The target is a lipoyl-binding domain-containing protein from Aquimarina, possibly just one domain of it. Its site is a glutamate-rich stretch of strand and the neighbouring loops, which a nanobody meets mainly through CDR2.

Target sequence: METQEEKIMKELIKMPSAMEEPMRIGDICHLRNSKVKKGDIIIIIESENYYMEIEAPINGLIQYNVEKNQLVMTGDLLCTIDKEQDIRI

Starting nanobody: QVQLQESGGGLVQPGGSLRLSCAASGSEHEADGLGWYRQVPGKERELVATILDDGITIFADSARGRFTISRGNAKNTVYLQMNNLKPEDTAVYYCWSEDLTRPLTLTWGQGTQVTVSS

Computed backbone of the complex, before any changes:
């Protein structure tokens, strides 16, 4: 009997509304499973005329659900951040 | 009603820097977007940069690597730091705000002139 849903807080970062769609993932700014800090730029998303920078809303371990050059639409899951203090190294 | 006032424009040489400020007054609403458009006479306004409350910033591709945008917490103020300015950055820069409680209601400042010339 294992359980793991104790107190892991998971933040979902979804593609925000954009004036041009689809947009393209331009940069995956950190390695998978790496630590990020609130305010770090974590994804750059591009279109023909403009680009977005998305910041981490919390500290934690980042997991990306998209790849560079992938097309995304509003609401697509981009990444998650797990706020877990007991991270095994 | 929200009133916006820009400042910080001026004449600079190519490669120079300017910092534009936009102060909102006359309202206690929180805008979901604050940002900057610019307009060359005879052309349509174009987006320069926008900062949103949820940690999202949007830039024109022509500003990549040269401009940054930030929000001051104390006075509903947004700043546009423009570095490595080029003659094609010459325009009137308008601050804008959207009031989410009144859809389709955009507020513009009077504009501040930026001129990049030797």
């Amino acid at each position: 009997m294992e359980t793991q849903e104790e107190k892991i807080m998971k933040e979902l970062i979804k593609m925000p509304s954009a004036m041009e769609e689809p947009m393209r993932i331009g940069d995956i700014c950190h390695l998978r499973n790496s630590k990020v800090k609130k305010g770090d730029i974590i994804i750059i998303i591009e279109s023909e005329n403009y680009y977005m920078e998305i910041e981490a809303p919390i500290n934690g371990l980042i997991q990306y659900n998209v790849e560079k050059n992938q097309l995304v639409m509003t609401g697509d899951l981009l990444c998650t951040i797990d706020k877990e203090q007991d991270i095994r190294i | 009603q929200v009133q916006l006032q820009e400042s910080g424009g001026g004449l600079v040489q190519p490669g120079g820097s300017l910092r534009l400020s936009c102060a909102a007054s006359g309202s206690e609403h929180e805008a979901d977007g604050l940002g900057w458009y610019r307009q060359v006479p005879g052309k349509e306004r174009e987006l320069v940069a926008t900062i949103l409350d949820d940690g999202i910033t949007i830039f024109a591709d022509s500003a990549r690597g040269r401009f940054t945008i930030s929000r001051g917490n104390a006075k509903n103020t947004v700043y546009l730091q423009m570095n490595n300015l080029k003659p094609e950055d010459t325009a009137v820069y308008y601050c804008w705000s959207e009031d989410l409680t009144r859809p389709l209601t955009l507020t513009w400042g009077q504009g501040t002139q930026v001129t990049v010339s030797s």

All structures and outcomes here are computed, and none has been checked by experiment. Residues are numbered sequentially along each chain, not by an antibody scheme.

At the start, binder G55, T57, F59 and D61 form backbone hydrogen bonds with target E55, E53, Y51 and N49 respectively, much like paired strands in a sheet. Binder I56 and I58 rest against target M52, and binder R64 forms a salt bridge with target E46. Each mutant is made from the working design, the best so far, and compared with it.

Does I58T+D99W improve the binder's affinity? No, predicted affinity drops sharply. Binder I58 lies against target M52, while D99, in CDR3, has no lasting contact. The mutant cannot be placed reliably on the target, and the effects of its replacements cannot be separated.

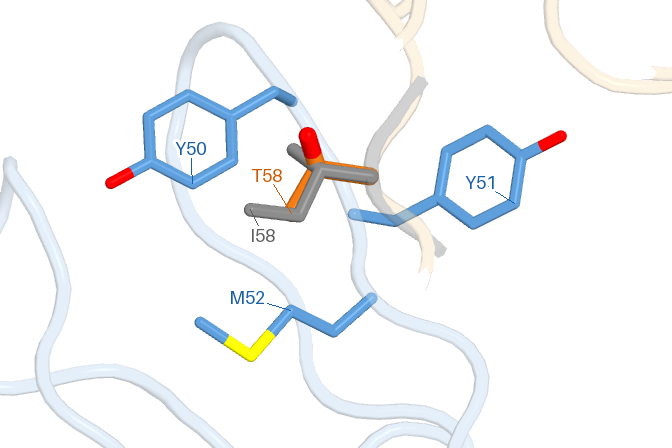
I58T overlaid on the earlier pose near target Y50, Y51 and M52, with the old side chain gray, the new one orange and target residues blue. In every panel, a dashed line is a polar contact in that particular model; only those that persist from model to model count as bonds in the text.

Would you expect I56T to help the binder engage the target? No, it is predicted to hinder engagement greatly. Binder I56 covers target P16 and M52, and with threonine no dependable pose emerges. A hydroxyl group may be unwelcome on this nonpolar patch.

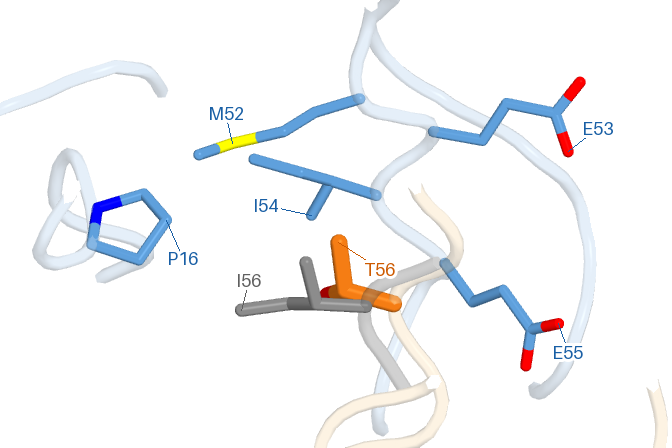
I56T overlaid on the earlier pose, with target P16, M52 and I54.

With T57P, would the binder hold on more firmly? No, far less firmly in the prediction. Binder T57 hydrogen-bonds to target E53, and the mutant finds no convincing position. Proline lacks an amide hydrogen and constrains the backbone, so it probably disrupts the strand pairing.

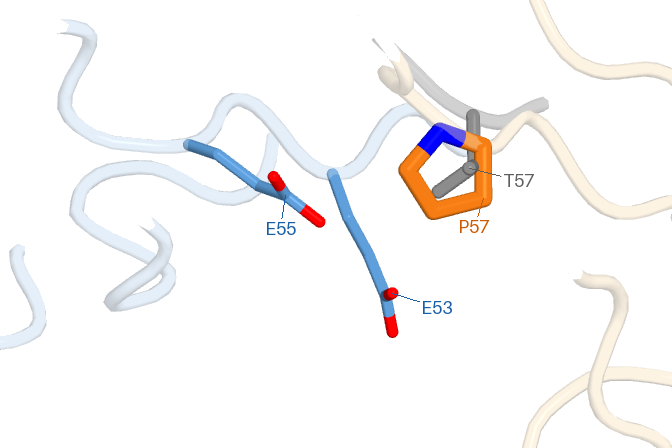
T57P overlaid on the earlier pose, with target E53 and E55.

Can I56T+L106S raise affinity? No, computed affinity falls steeply. Binder L106, in CDR3, has no stable contact to lose, whereas I56 sits on target P16 and M52. The mutant's placement is uncertain, as with I56T alone, so little can be learned about L106S.

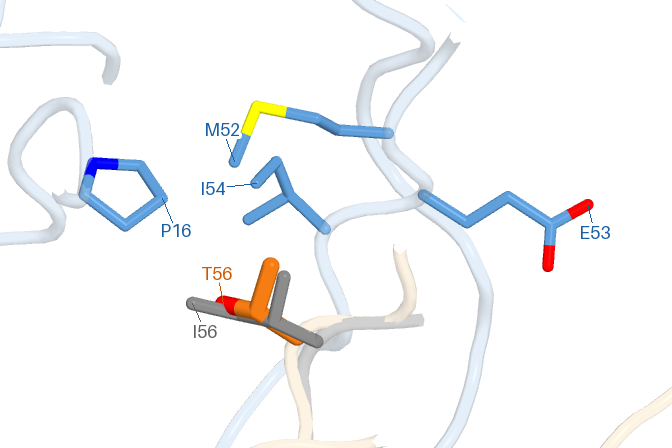
I56T beside target P16, M52, E53 and I54.

Should G55N help engagement? Yes, it is predicted to help. Binder G55 offers only a backbone hydrogen bond to target E55. Asparagine keeps it, adds a hydrogen bond to the E55 backbone and nestles against that residue, plausibly securing this end of the pairing. G55N joins the working design.

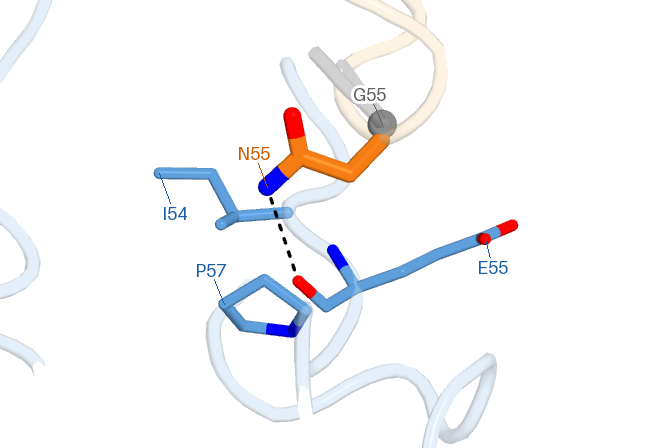
G55N beside target I54, E55 and P57.

Would I58T on its own give a firmer hold? No, the modelled hold is much weaker. Binder residue 58 trades its contact with target M52 for one with Y50. Binder I56 also leaves M52, binder A60 leaves Y50, and binder N55 loses its added hydrogen bond. In this setting, the smaller, more polar side chain seems to unsettle its neighbours.

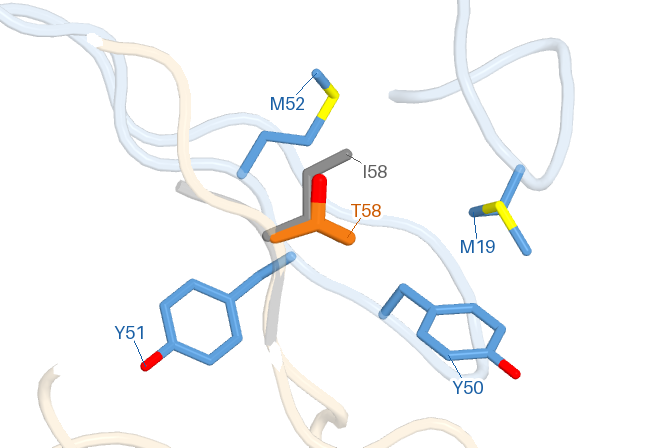
I58T beside target M19, Y50, Y51 and M52.

Does I56T improve affinity now that binder N55 is present? No, predicted affinity drops. The isoleucine lies against target P16, M52 and I54, which threonine only grazes, and binder N55 loses its hydrogen bonds and packing with target E55. A polar group here again appears to suit the patch poorly.

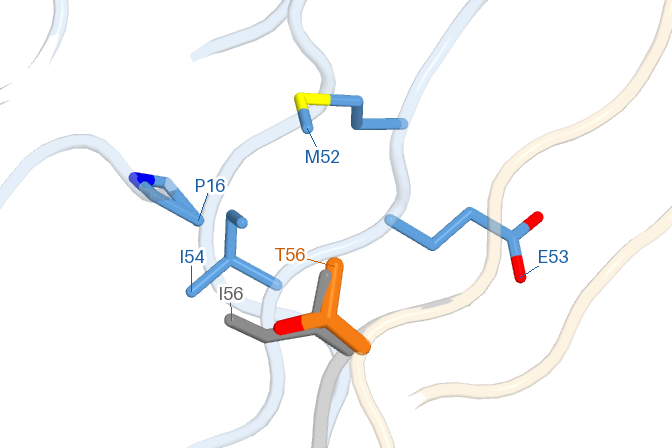
I56T near target P16, M52, E53 and I54.

Would you expect L100V to aid engagement? No, predicted engagement seems unaffected. Neither side chain at this CDR3 position keeps in touch with the target. Some packing shifts elsewhere, with binder I58 taking over from A60 against target Y50, but the working design stays as it is.

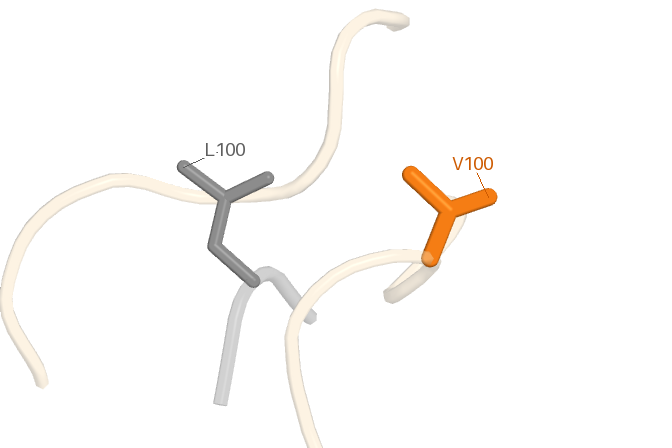
L100V, with the old binder overlaid on the new pose and no target residue near enough to draw.

Given D53K+I56T, would the binder grip more firmly? No, it is expected to grip far less firmly. Binder residue 53, in CDR2, finds no steady partner with either charge. Binder T56 keeps target I54 but gives up P16 and M52, and binder N55 loses its hydrogen bonds to target E55. The drop exceeds that of I56T alone, suggesting a cost from D53K that its contacts do not explain.

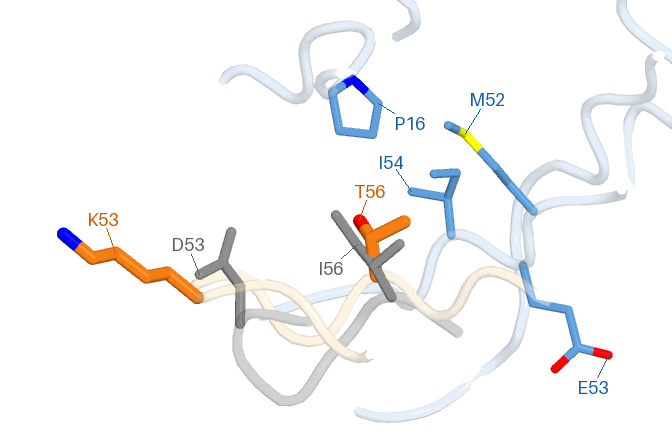
D53K+I56T with target P16, M52, E53 and I54.

Is affinity improved by I56A? No, computed affinity is steady, and the working design keeps I56. Alanine only brushes target P16 and I54 and leaves M52, while binder N55 loses its added hydrogen bond. New packing may compensate: binder L52, N55 and I58 meet target M52, P57 and Y50 respectively. Since alanine is tolerated, lost bulk alone is unlikely to explain the trouble with threonine.

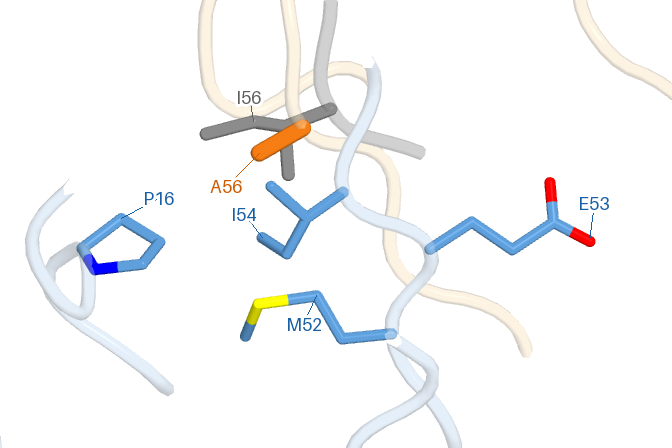
I56A beside target P16, E53 and I54.

Might I58Y+F59H help the binder engage? No, the prediction is a severe hindrance, with no trustworthy pose. Binder I58 rests on target M52, and binder F59 both pairs with and leans on target Y51. Tyrosine may crowd its position, or the more polar histidine may pack less well, but neither is tested alone.

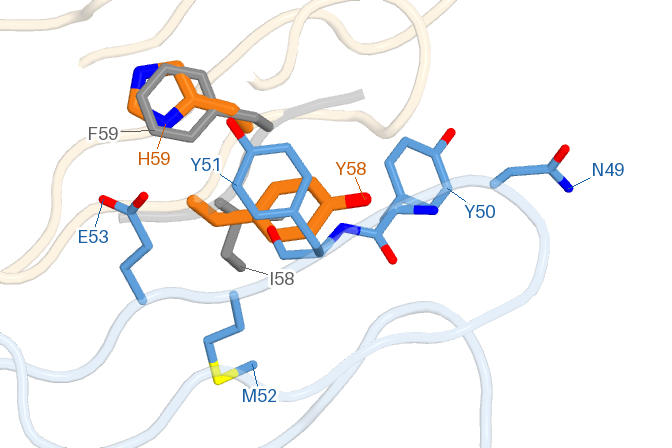
I58Y+F59H overlaid on the earlier pose, with target Y50, Y51, M52 and E53.

Would N55D+I56L tighten the hold? No, the predicted hold is far looser. Binder D55 keeps the backbone pairing and touches target P57, but loses the added hydrogen bond and puts a negative charge beside target E55. Binder L56 retains target P16 and M52 while losing I54. Charge repulsion is a plausible cause, though leucine may contribute.

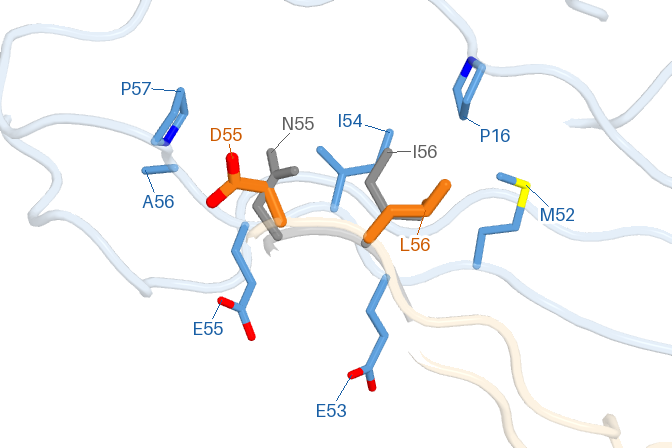
N55D+I56L with target P16, M52, I54, E55 and P57.

Does N55K+T57Y increase affinity? No, modelled affinity is about the same. Binder K55 keeps only the backbone pairing with target E55. Binder Y57 stays paired with target E53 and reaches across to hydrogen-bond to and lie against E55. Gain and loss may cancel, and neither replacement is carried forward.

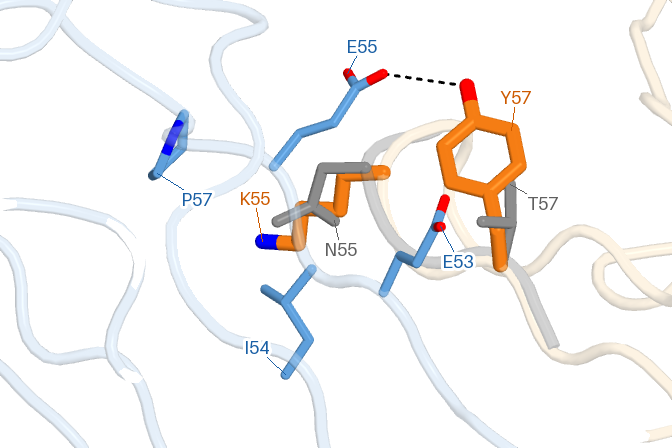
N55K+T57Y with target E53, I54, E55 and P57.

Would you expect T57R+I58T to help engagement? Yes, by the prediction it should help. Binder R57 preserves the backbone bond with target E53 and adds a salt bridge to target E55, while binder T58 merely skims the target M52 on which isoleucine rested. This mutant differs from the earlier, much poorer I58T mutant only by T57R, which points to arginine as the source of the gain. Both replacements enter the working design.

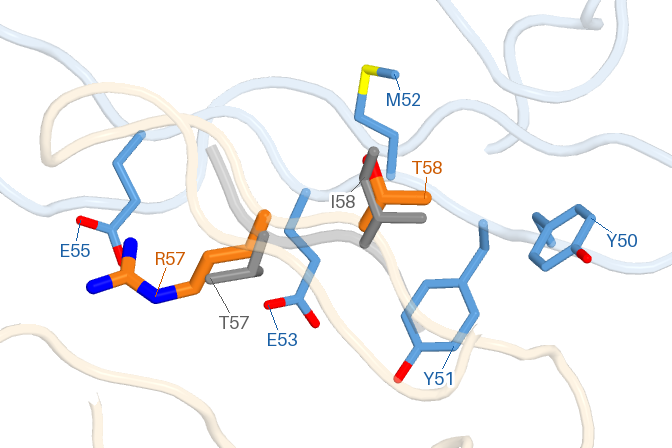
T57R+I58T with target Y50, Y51, M52, E53 and E55.

With I56Y+R57N, would the binder hold on more firmly? No, much less firmly, as computed. Binder Y56 adds target I54 to its contacts with P16 and M52. However, binder N57 keeps just the backbone bond with target E53, and both the salt bridge and binder N55's added hydrogen bond to target E55 disappear. Extra packing does not seem to cover those losses, and tyrosine could carry its own cost.

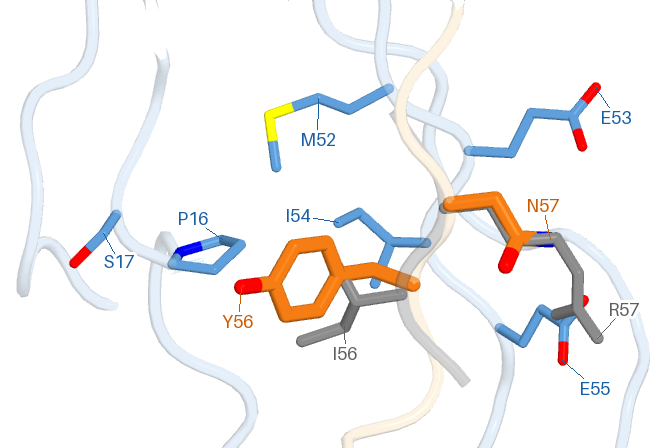
I56Y+R57N with target P16, M52, E53, I54 and E55.

Can R57Q improve affinity? No, predicted affinity drops a long way. Glutamine is long and polar and maintains the backbone bond with target E53, but it is uncharged. The salt bridge to target E55 is the only contact lost, which argues that arginine's charge matters greatly in this design.

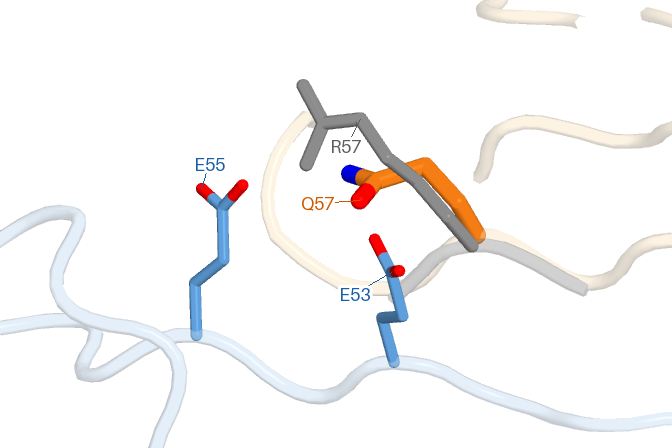
R57Q beside target E53 and E55.

Should L52G+F59L help the binder engage? No, it is expected to hinder engagement. Binder L52, in CDR2, lightly touches target P16, and glycine loses that contact. Binder L59 keeps its contacts with target Y51 and gains E53, to which binder R57 also forms a salt bridge. Yet binder I56 leaves target M52, and binder N55 loses its added hydrogen bond. Glycine may loosen the loop, or the aromatic ring may be missed; the contacts do not settle which.

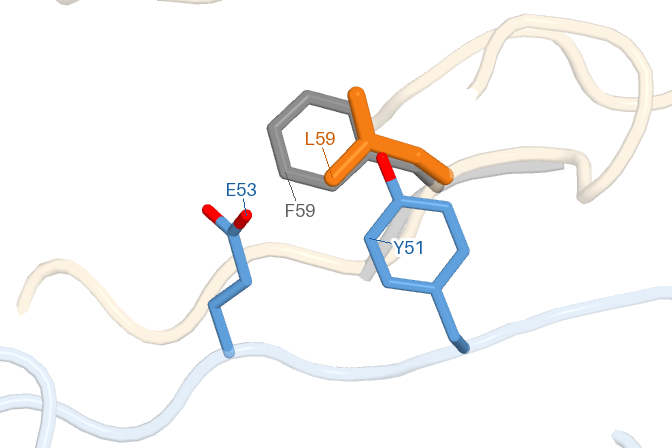
F59L beside target Y51 and E53.

The best design overall is G55N+T57R+I58T, which has a confidently modelled interface and is predicted to bind far better than the starting nanobody.

Final sequence: QVQLQESGGGLVQPGGSLRLSCAASGSEHEADGLGWYRQVPGKERELVATILDDNIRTFADSARGRFTISRGNAKNTVYLQMNNLKPEDTAVYYCWSEDLTRPLTLTWGQGTQVTVSS

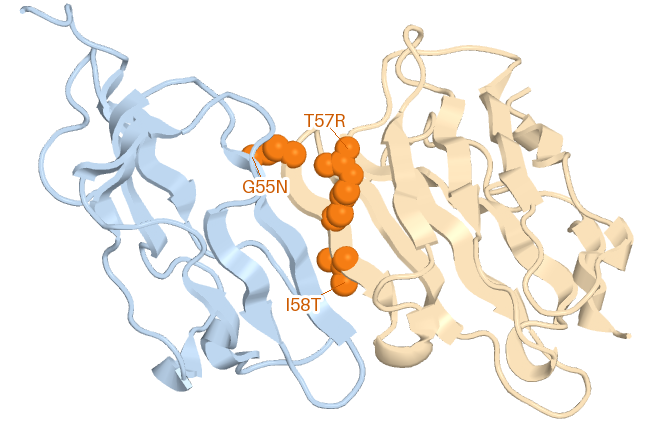
The whole final complex, with the target pale blue, the binder pale orange and the side chains of G55N+T57R+I58T as orange spheres.

For this target, the predictions favor a binder whose residues 55, 57, 59 and 61 pair backbone to backbone with target E55, E53, Y51 and N49. The gains centre on target E55: asparagine at binder 55 hydrogen-bonds to its backbone, and arginine at binder 57 matches its charge. Binder 56 appears to need a nonpolar side chain facing target P16 and M52, with isoleucine and alanine both serving. Binder F59 on target Y51, L47 on target M19 and Y50, and R64 bridging to target E46 complete the interface, though none is tested in isolation.

On the binder, the predictions disfavor threonine at 56, proline at 57, and exchanging R57 for a neutral amide. Threonine at 58 fares well only alongside R57. With less certainty, because the replacements come in pairs, they also argue against a negative charge at 55 and against I58Y+F59H or L52G+F59L.